Engineer: The target is the DinB-like domain-containing protein from a Chloroflexota bacterium.

Target sequence: MNAVDVLMYGQREIESRIGRLRADDWVAIALGVWTTKDLVGHLGAFEARFADVLATFVGEPTVTDLLRVSPATFNDDQAAIRRDWPVDDVLSELRKAHERVMDFAARVAPDSWREVGTIPWYGPQYALDDLVAYTMYGHKREHAPQLQQVLERSGR

Starting minibinder: SEEERREVLELLRFIIENRDKITDPEAKEALKRLLEELSERFRDDPLIMMGVFFIWSIFFNRY

Computed backbone of the complex, before any changes:
Amino acid sequence: MNAVDVLMYGQREIESRIGRLRADDWVAIALGVWTTKDLVGHLGAFEARFADVLATFVGEPTVTDLLRVSPATFNDDQAAIRRDWPVDDVLSELRKAHERVMDFAARVAPDSWREVGTIPWYGPQYALDDLVAYTMYGHKREHAPQLQQVLERSGR
Amino acid sequence: SEEERREVLELLRFIIENRDKITDPEAKEALKRLLEELSERFRDDPLIMMGVFFIWSIFFNRY
Repeated sequence: MNAVDVLMYGQREIESRIGRLRADDWVAIALGVWTTKDLVGHLGAFEARFADVLATFVGEPTVTDLLRVSPATFNDDQAAIRRDWPVDDVLSELRKAHERVMDFAARVAPDSWREVGTIPWYGPQYALDDLVAYTMYGHKREHAPQLQQVLERSGR
Repeated sequence: SEEERREVLELLRFIIENRDKITDPEAKEALKRLLEELSERFRDDPLIMMGVFFIWSIFFNRY
């Protein structure tokens, strides 16, 4: 399974659940103190950040400041920024960022995805596709059950 | 500098390779401070920031 497919399947995991949410589900608690909207906004911020990661790999400029944001504040600050957005704007960010992710991912050569040692801090035996599997697919798979629990509690 | 950048990238790799050995709370607090300092100093370096972010997610918060 190649990295482009892995990115697509990760998005499908969360979109299948998002599509079942109703208006009152968005204000329900999904994770700790985060509502469903907070959680989806977090996923949108993370996707936008990753689109800019891939932009650097294909020689394109970044379009957000998210790569410059400290991890110490990212989760809470990015959720807070989006907390008062309309749901449609939260969804638009996630989906537009995913379109950017898929566009850039298609431009990475297949062999470049699998070339080990190209990410100096990740180690000589790991490649960009390993990073995608761990950081993007794994992250969405971790949050999908939290969306599922909101759906189950609401009788969806 | 390029030499400094390379040294930081090697330091990040060393931390990741030895992640299972960094378990002491005092060591984790020192790591947190280091990552915050690197974030401030290398904010405009996407490759370093990716590594800082990755290490933070391993030790402190998954995002």

Analyst: Every structure and binding outcome here is a computed prediction, not a measurement.

Engineer: The first step swaps binder Phe53 to Glu in helix 3, where the ring touches target Arg49, Pro71 and Phe74. What happens?

Analyst: Predicted affinity is lower. Glu forms a salt bridge with target Arg49 but leaves the other two, and probably pays for bringing charge into a largely nonpolar patch. The starting design remains the incumbent.

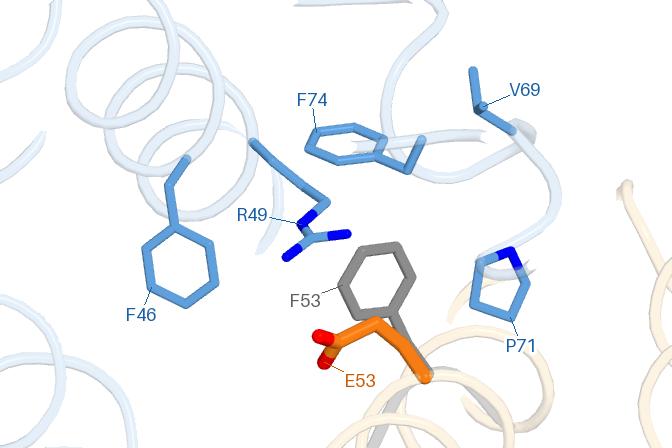
Binder Phe53 to Glu, old side chain gray and new orange, with target Arg49, Pro71 and Phe74 in blue. Throughout, dashed lines are the polar contacts of just the one model drawn; only those that persist from model to model count as bonds in the text.

Engineer: What about Glu17 to Met, Met50 to Phe and Trp56 to Arg? On the target, the first grazes Pro124, the second meets Val53, Phe57 and Trp121, and the third covers Pro71 and Ala72.

Analyst: A large predicted loss. Met17 makes no lasting contact, Phe50 trades target Phe57 for Leu131, and Arg56 keeps the same neighbors. A rigid ring or new charge may fit poorly, but neither is isolated.

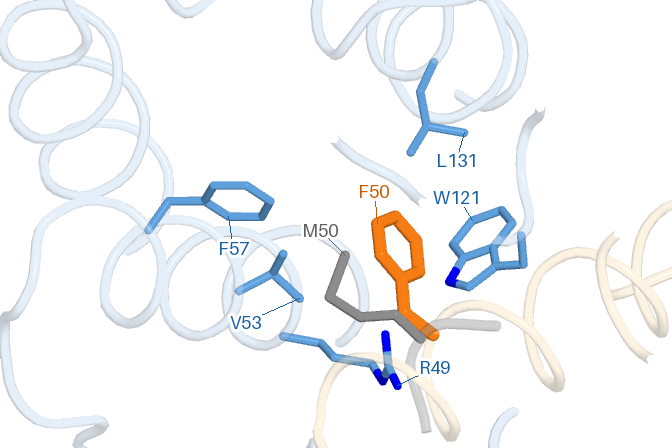
Binder Met50 to Phe, with target Val53, Phe57, Trp121 and Leu131.

Engineer: Next come Arg13 to Trp and Ile16 to Val in helix 1, with Phe54 to Leu. All three touch target Trp121; Phe54 also reaches target Tyr122, Leu131, Tyr134 and Thr135.

Analyst: Predicted affinity decreases. Trp13 adds target Pro124, but Val16 loosens its contact and Leu54 loses target Leu131 and Thr135. The smaller side chains may underfill this surface.

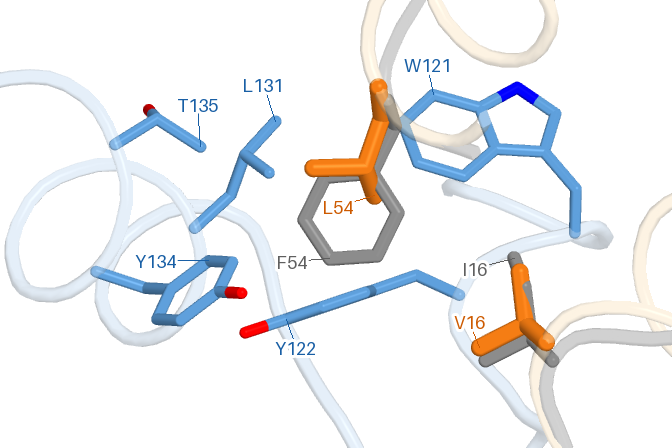
Binder Phe54 to Leu and Ile16 to Val, with target Trp121, Tyr122 and Tyr134.

Engineer: And Phe53 to Thr, again beside target Arg49, Pro71 and Phe74?

Analyst: Predicted affinity is about the same, so Phe stays. Thr only brushes target Arg49 and Pro71, suggesting that Glu's problem is its charge more than the missing ring.

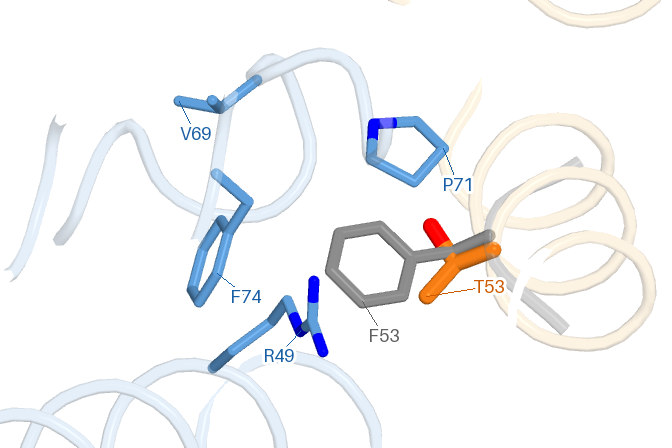
Binder Phe53 to Thr, with target Arg49, Pro71 and Phe74.

Engineer: The binder's terminal Tyr63 touches target Phe46, and its backbone hydrogen-bonds to target His42 and His139. What does Tyr63 to His do?

Analyst: It is predicted to bind better and becomes the incumbent. His lies against target Leu31 and Trp34, its backbone bonding to target His143. Binder Phe53 also gains target Leu67, Val69 and Ser70, so the benefit may reflect a broader adjustment.

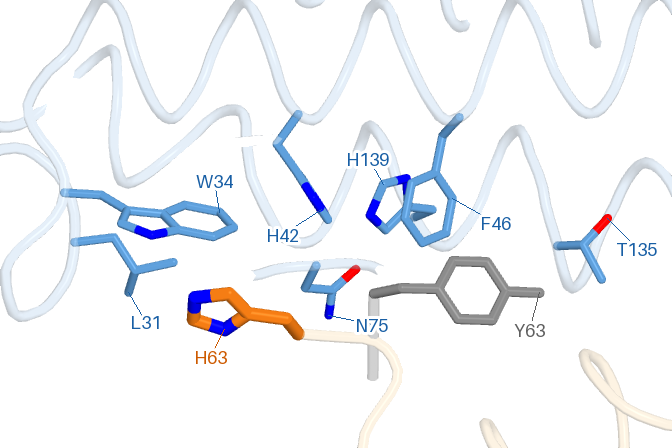
Binder Tyr63 to His, with target Leu31, Trp34, His42 and Phe46.

Engineer: Now Arg13 to Ala, Met50 to Ile and Phe54 to His. All touch target Trp121, with Met50 also against target Val53 and Phe57, and Phe54 beside target Tyr122 and Tyr134.

Analyst: Predicted affinity increases, and all three carry forward. Ala13 forms a backbone-to-backbone hydrogen bond with target Trp121. Ile50 exchanges target Phe57 for Thr56 and Leu67, and His54 keeps most of the ring's neighbors while hydrogen-bonding to target Tyr122. Combining packing with polar bonds plausibly helps, though no single swap can take the credit.

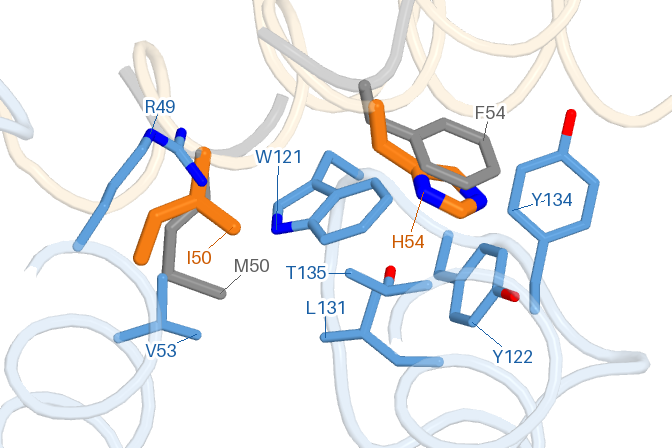
Binder Phe54 to His and Met50 to Ile, with target Val53, Trp121, Tyr122 and Tyr134.

Engineer: Binder Gly51, in helix 3, just grazes target Trp121. How does Gly51 to Pro fare?

Analyst: It is expected to hurt. Pro contacts that tryptophan, but binder Leu12 loses it and Ala13 loses its backbone bond. Proline may distort the helix or crowd the site.

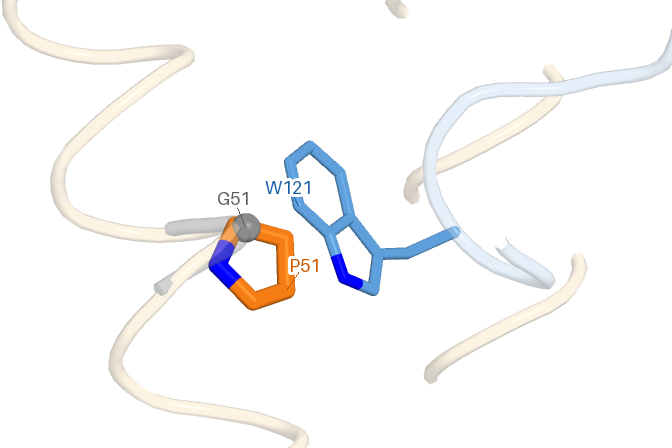
Binder Gly51 to Pro, with target Trp121.

Engineer: Take Leu9 to Asn, Asp44 to Gly and Ser57 to Thr. On the target, the leucine touches Pro120 and Trp121, the aspartate salt-bridges Arg68, and the serine skims Tyr134.

Analyst: Predicted affinity holds steady, and the incumbent stays. Asn9 keeps both neighbors, while Gly44 and Thr57 make no stable contact. The salt bridge appears dispensable in this combination.

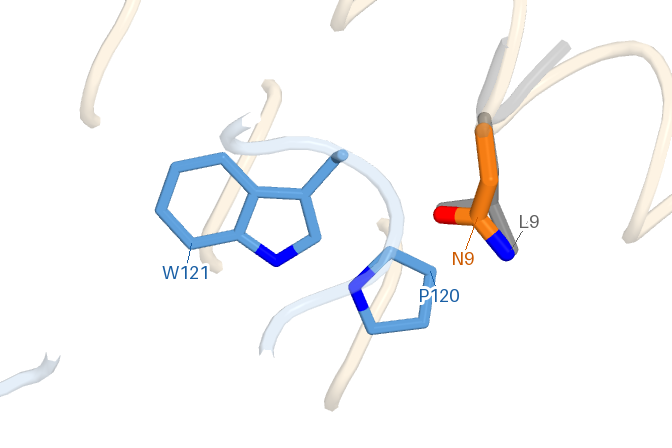
Binder Leu9 to Asn, with target Pro120 and Trp121.

Engineer: In the incumbent, His63 only brushes target His42, Asn75, His139 and His143. What about the reversal, His63 to Tyr?

Analyst: No real predicted change, so His remains. Tyr meets target Phe46, Pro71 and Phe74 and bonds through its backbone to target His143. The earlier advantage of His may depend on the surrounding sequence; the contacts don't explain it.

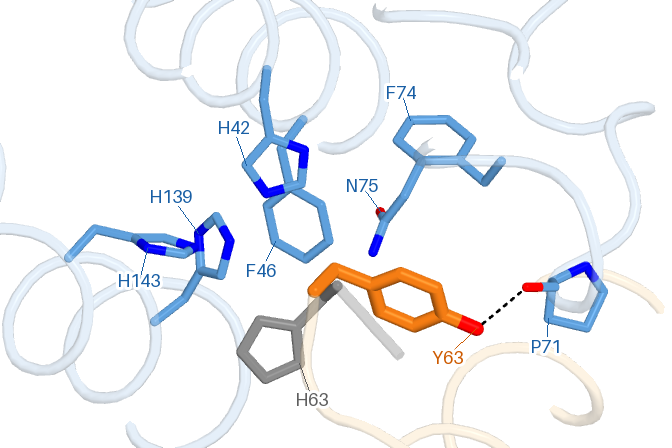
Binder His63 to Tyr, with target Phe46, Pro71, Phe74 and His143.

Engineer: And His63 to Gln, from those same light contacts?

Analyst: Predicted affinity is similar, and the swap is dropped. Gln hydrogen-bonds to target Asn75, and its backbone to target His42 and His139. At a chain end, such bonds may merely replace bonds to water.

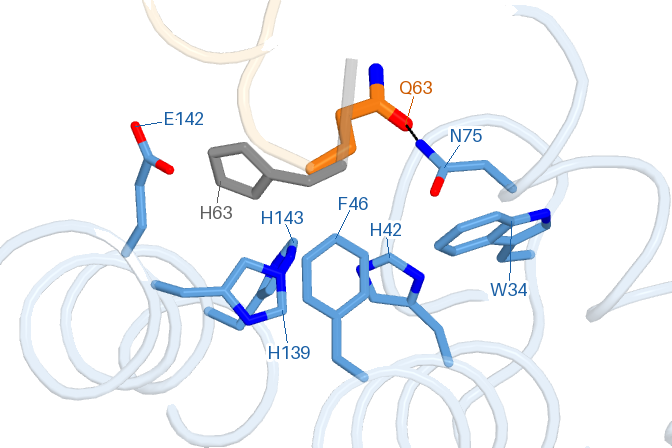
Binder His63 to Gln, with target His42, Asn75 and His139.

Engineer: This step combines Arg43 to Trp, Ile50 to Met and His63 to Thr. Loop residue Arg43 bonds to target Arg68's backbone, Ile50 touches target Val53, Thr56, Leu67 and Trp121, and His63 is loosely engaged.

Analyst: The result is a predicted loss. Trp43 touches target Arg68 without the bond, Met50 keeps the same neighbors, and Thr63 meets target Trp34. Binder His54 also loses its bond to target Tyr122, which may contribute.

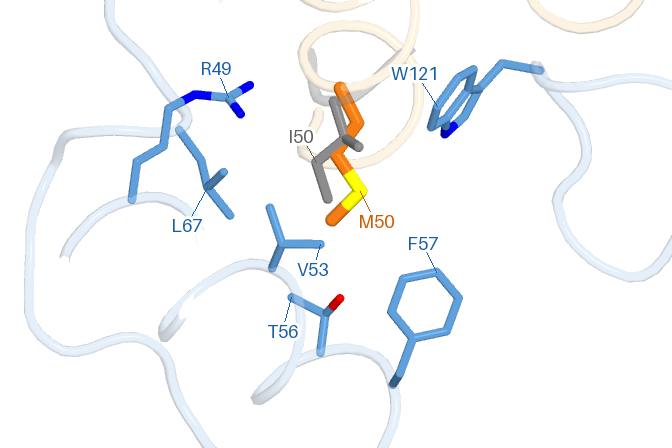
Binder Ile50 to Met, with target Val53, Thr56, Leu67 and Trp121.

Engineer: What of Leu9 to Val, Phe53 to Val and Trp56 to Val? On the target, the first touches Pro120 and Trp121, the second Phe46, Arg49, Pro71 and Phe74, and the third Pro71 and Ala72.

Analyst: Predicted affinity is far lower. The binder cannot be placed reliably, so its contacts are unknown. Removing both rings around target Pro71 may strip away too much packing.

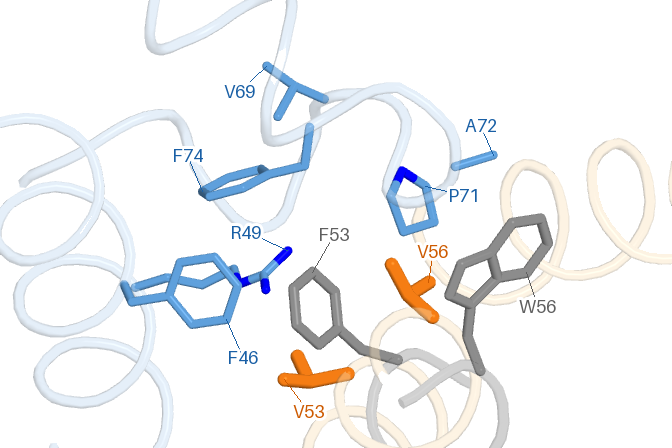
Binder Phe53 to Val and Trp56 to Val, with target Pro71, Ala72 and Phe74.

Engineer: Binder Ala13 touches target Trp121 and bonds to its backbone. What does Ala13 to Arg do alone?

Analyst: It is predicted to bind about equally, so Ala stays. Arg touches target Trp121 and Gly123, and the lost bond may be offset by one from binder Leu47's backbone to that tryptophan. The earlier triple gain therefore probably owes more to positions 50 and 54.

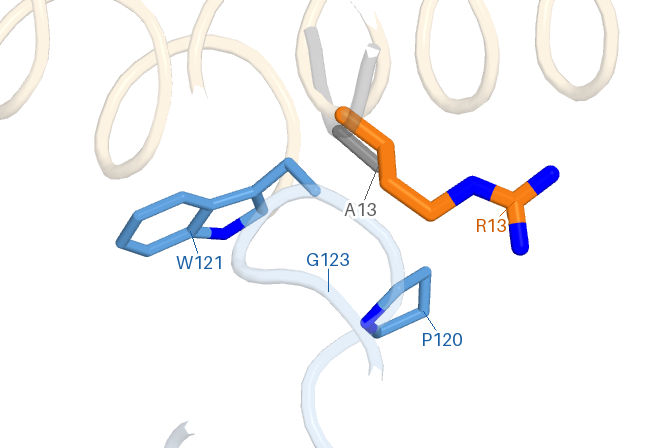
Binder Ala13 to Arg, with target Pro120, Trp121 and Gly123.

Engineer: Consider Leu12 to Asn, Pro46 to Asp and Leu47 to Met. Both leucines touch target Trp121, Leu47 also meets target Pro120, and Pro46 skims target Thr56 and Leu67.

Analyst: The prediction is essentially unchanged, and the incumbent stands. Asn12 and Met47 retain those partners, and Asp46 rests against target Leu67. These positions seem to tolerate some variety.

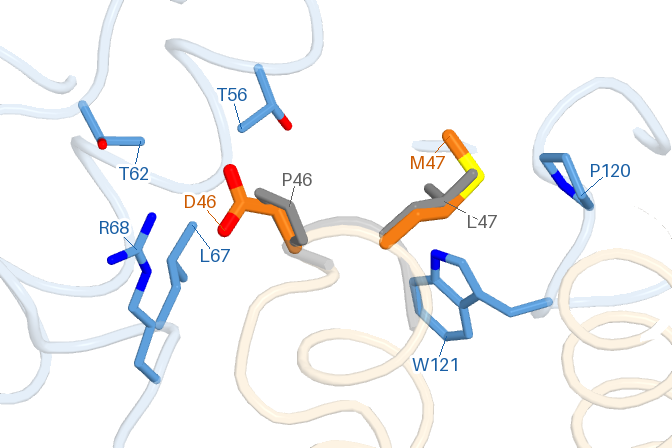
Binder Leu47 to Met and Pro46 to Asp, with target Leu67, Pro120 and Trp121.

Engineer: How about Arg43 to Leu, where the arginine lies against target Arg68 and bonds to its backbone?

Analyst: Predicted affinity stays level, and Arg is kept. Leu maintains the contact without the hydrogen bond, suggesting that bond matters little.

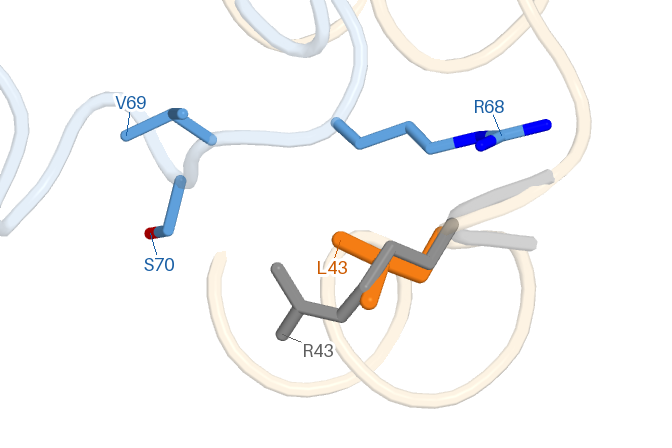
Binder Arg43 to Leu, with target Arg68, Val69 and Ser70.

Engineer: What about Ala13 to Arg, Ile50 to Leu and Gly51 to Phe? All border target Trp121, the glycine only faintly, and Ile50 also reaches target Val53, Thr56 and Leu67.

Analyst: That design is predicted to bind worse. Phe51 meets target Pro120 and Trp121, but binder Leu9, Leu12 and Arg13 disengage, and Leu50 keeps only the tryptophan. As with proline, added bulk at 51 may displace helix 1, though this step doesn't isolate it.

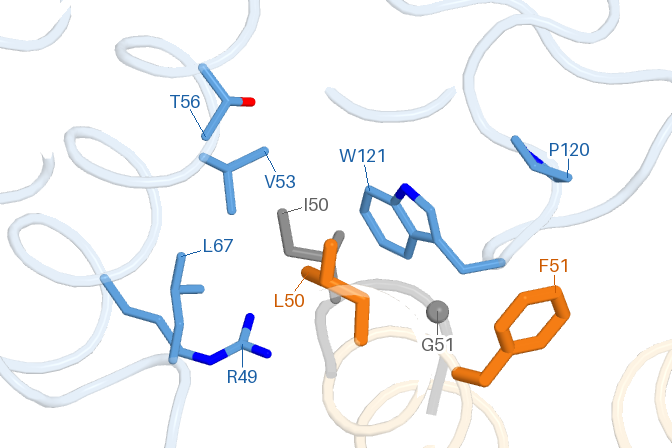
Binder Ile50 to Leu and Gly51 to Phe, with target Val53, Pro120 and Trp121.

Engineer: Which design comes out best?

Analyst: The incumbent carrying Arg13 to Ala, Met50 to Ile, Phe54 to His and Tyr63 to His. It has a confidently modeled interface and higher predicted affinity than the start.

Final sequence: SEEERREVLELLAFIIENRDKITDPEAKEALKRLLEELSERFRDDPLIMIGVFHIWSIFFNRH

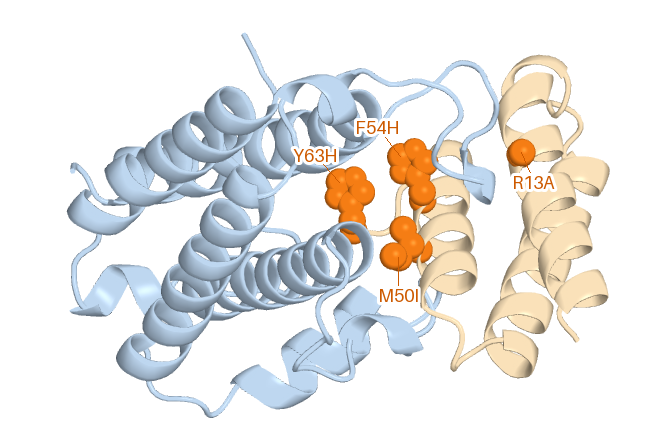
The final complex, target pale blue and binder pale orange, with side chains changed from the start as orange spheres.

Engineer: So what does this target want from a binder?

Analyst: The predictions favor surrounding target Trp121 with mostly nonpolar side chains at binder positions 9, 12, 47 and 50, with Gly51 leaving room. They favor Ile50 together with His54, a ring that can both pack and hydrogen-bond at target Tyr122. Binder Phe53 and Trp56 cover target Pro71. Thr is tolerated at 53, while both large predicted losses include replacing Trp56, always alongside other swaps.

Binder positions 13, 43 and 63 look permissive in the final design, and the polar bonds to target Arg68 seem optional. The predictions argue against negative charge at 53, proline and probably bulk at 51, and shrinking several nonpolar contact residues at once.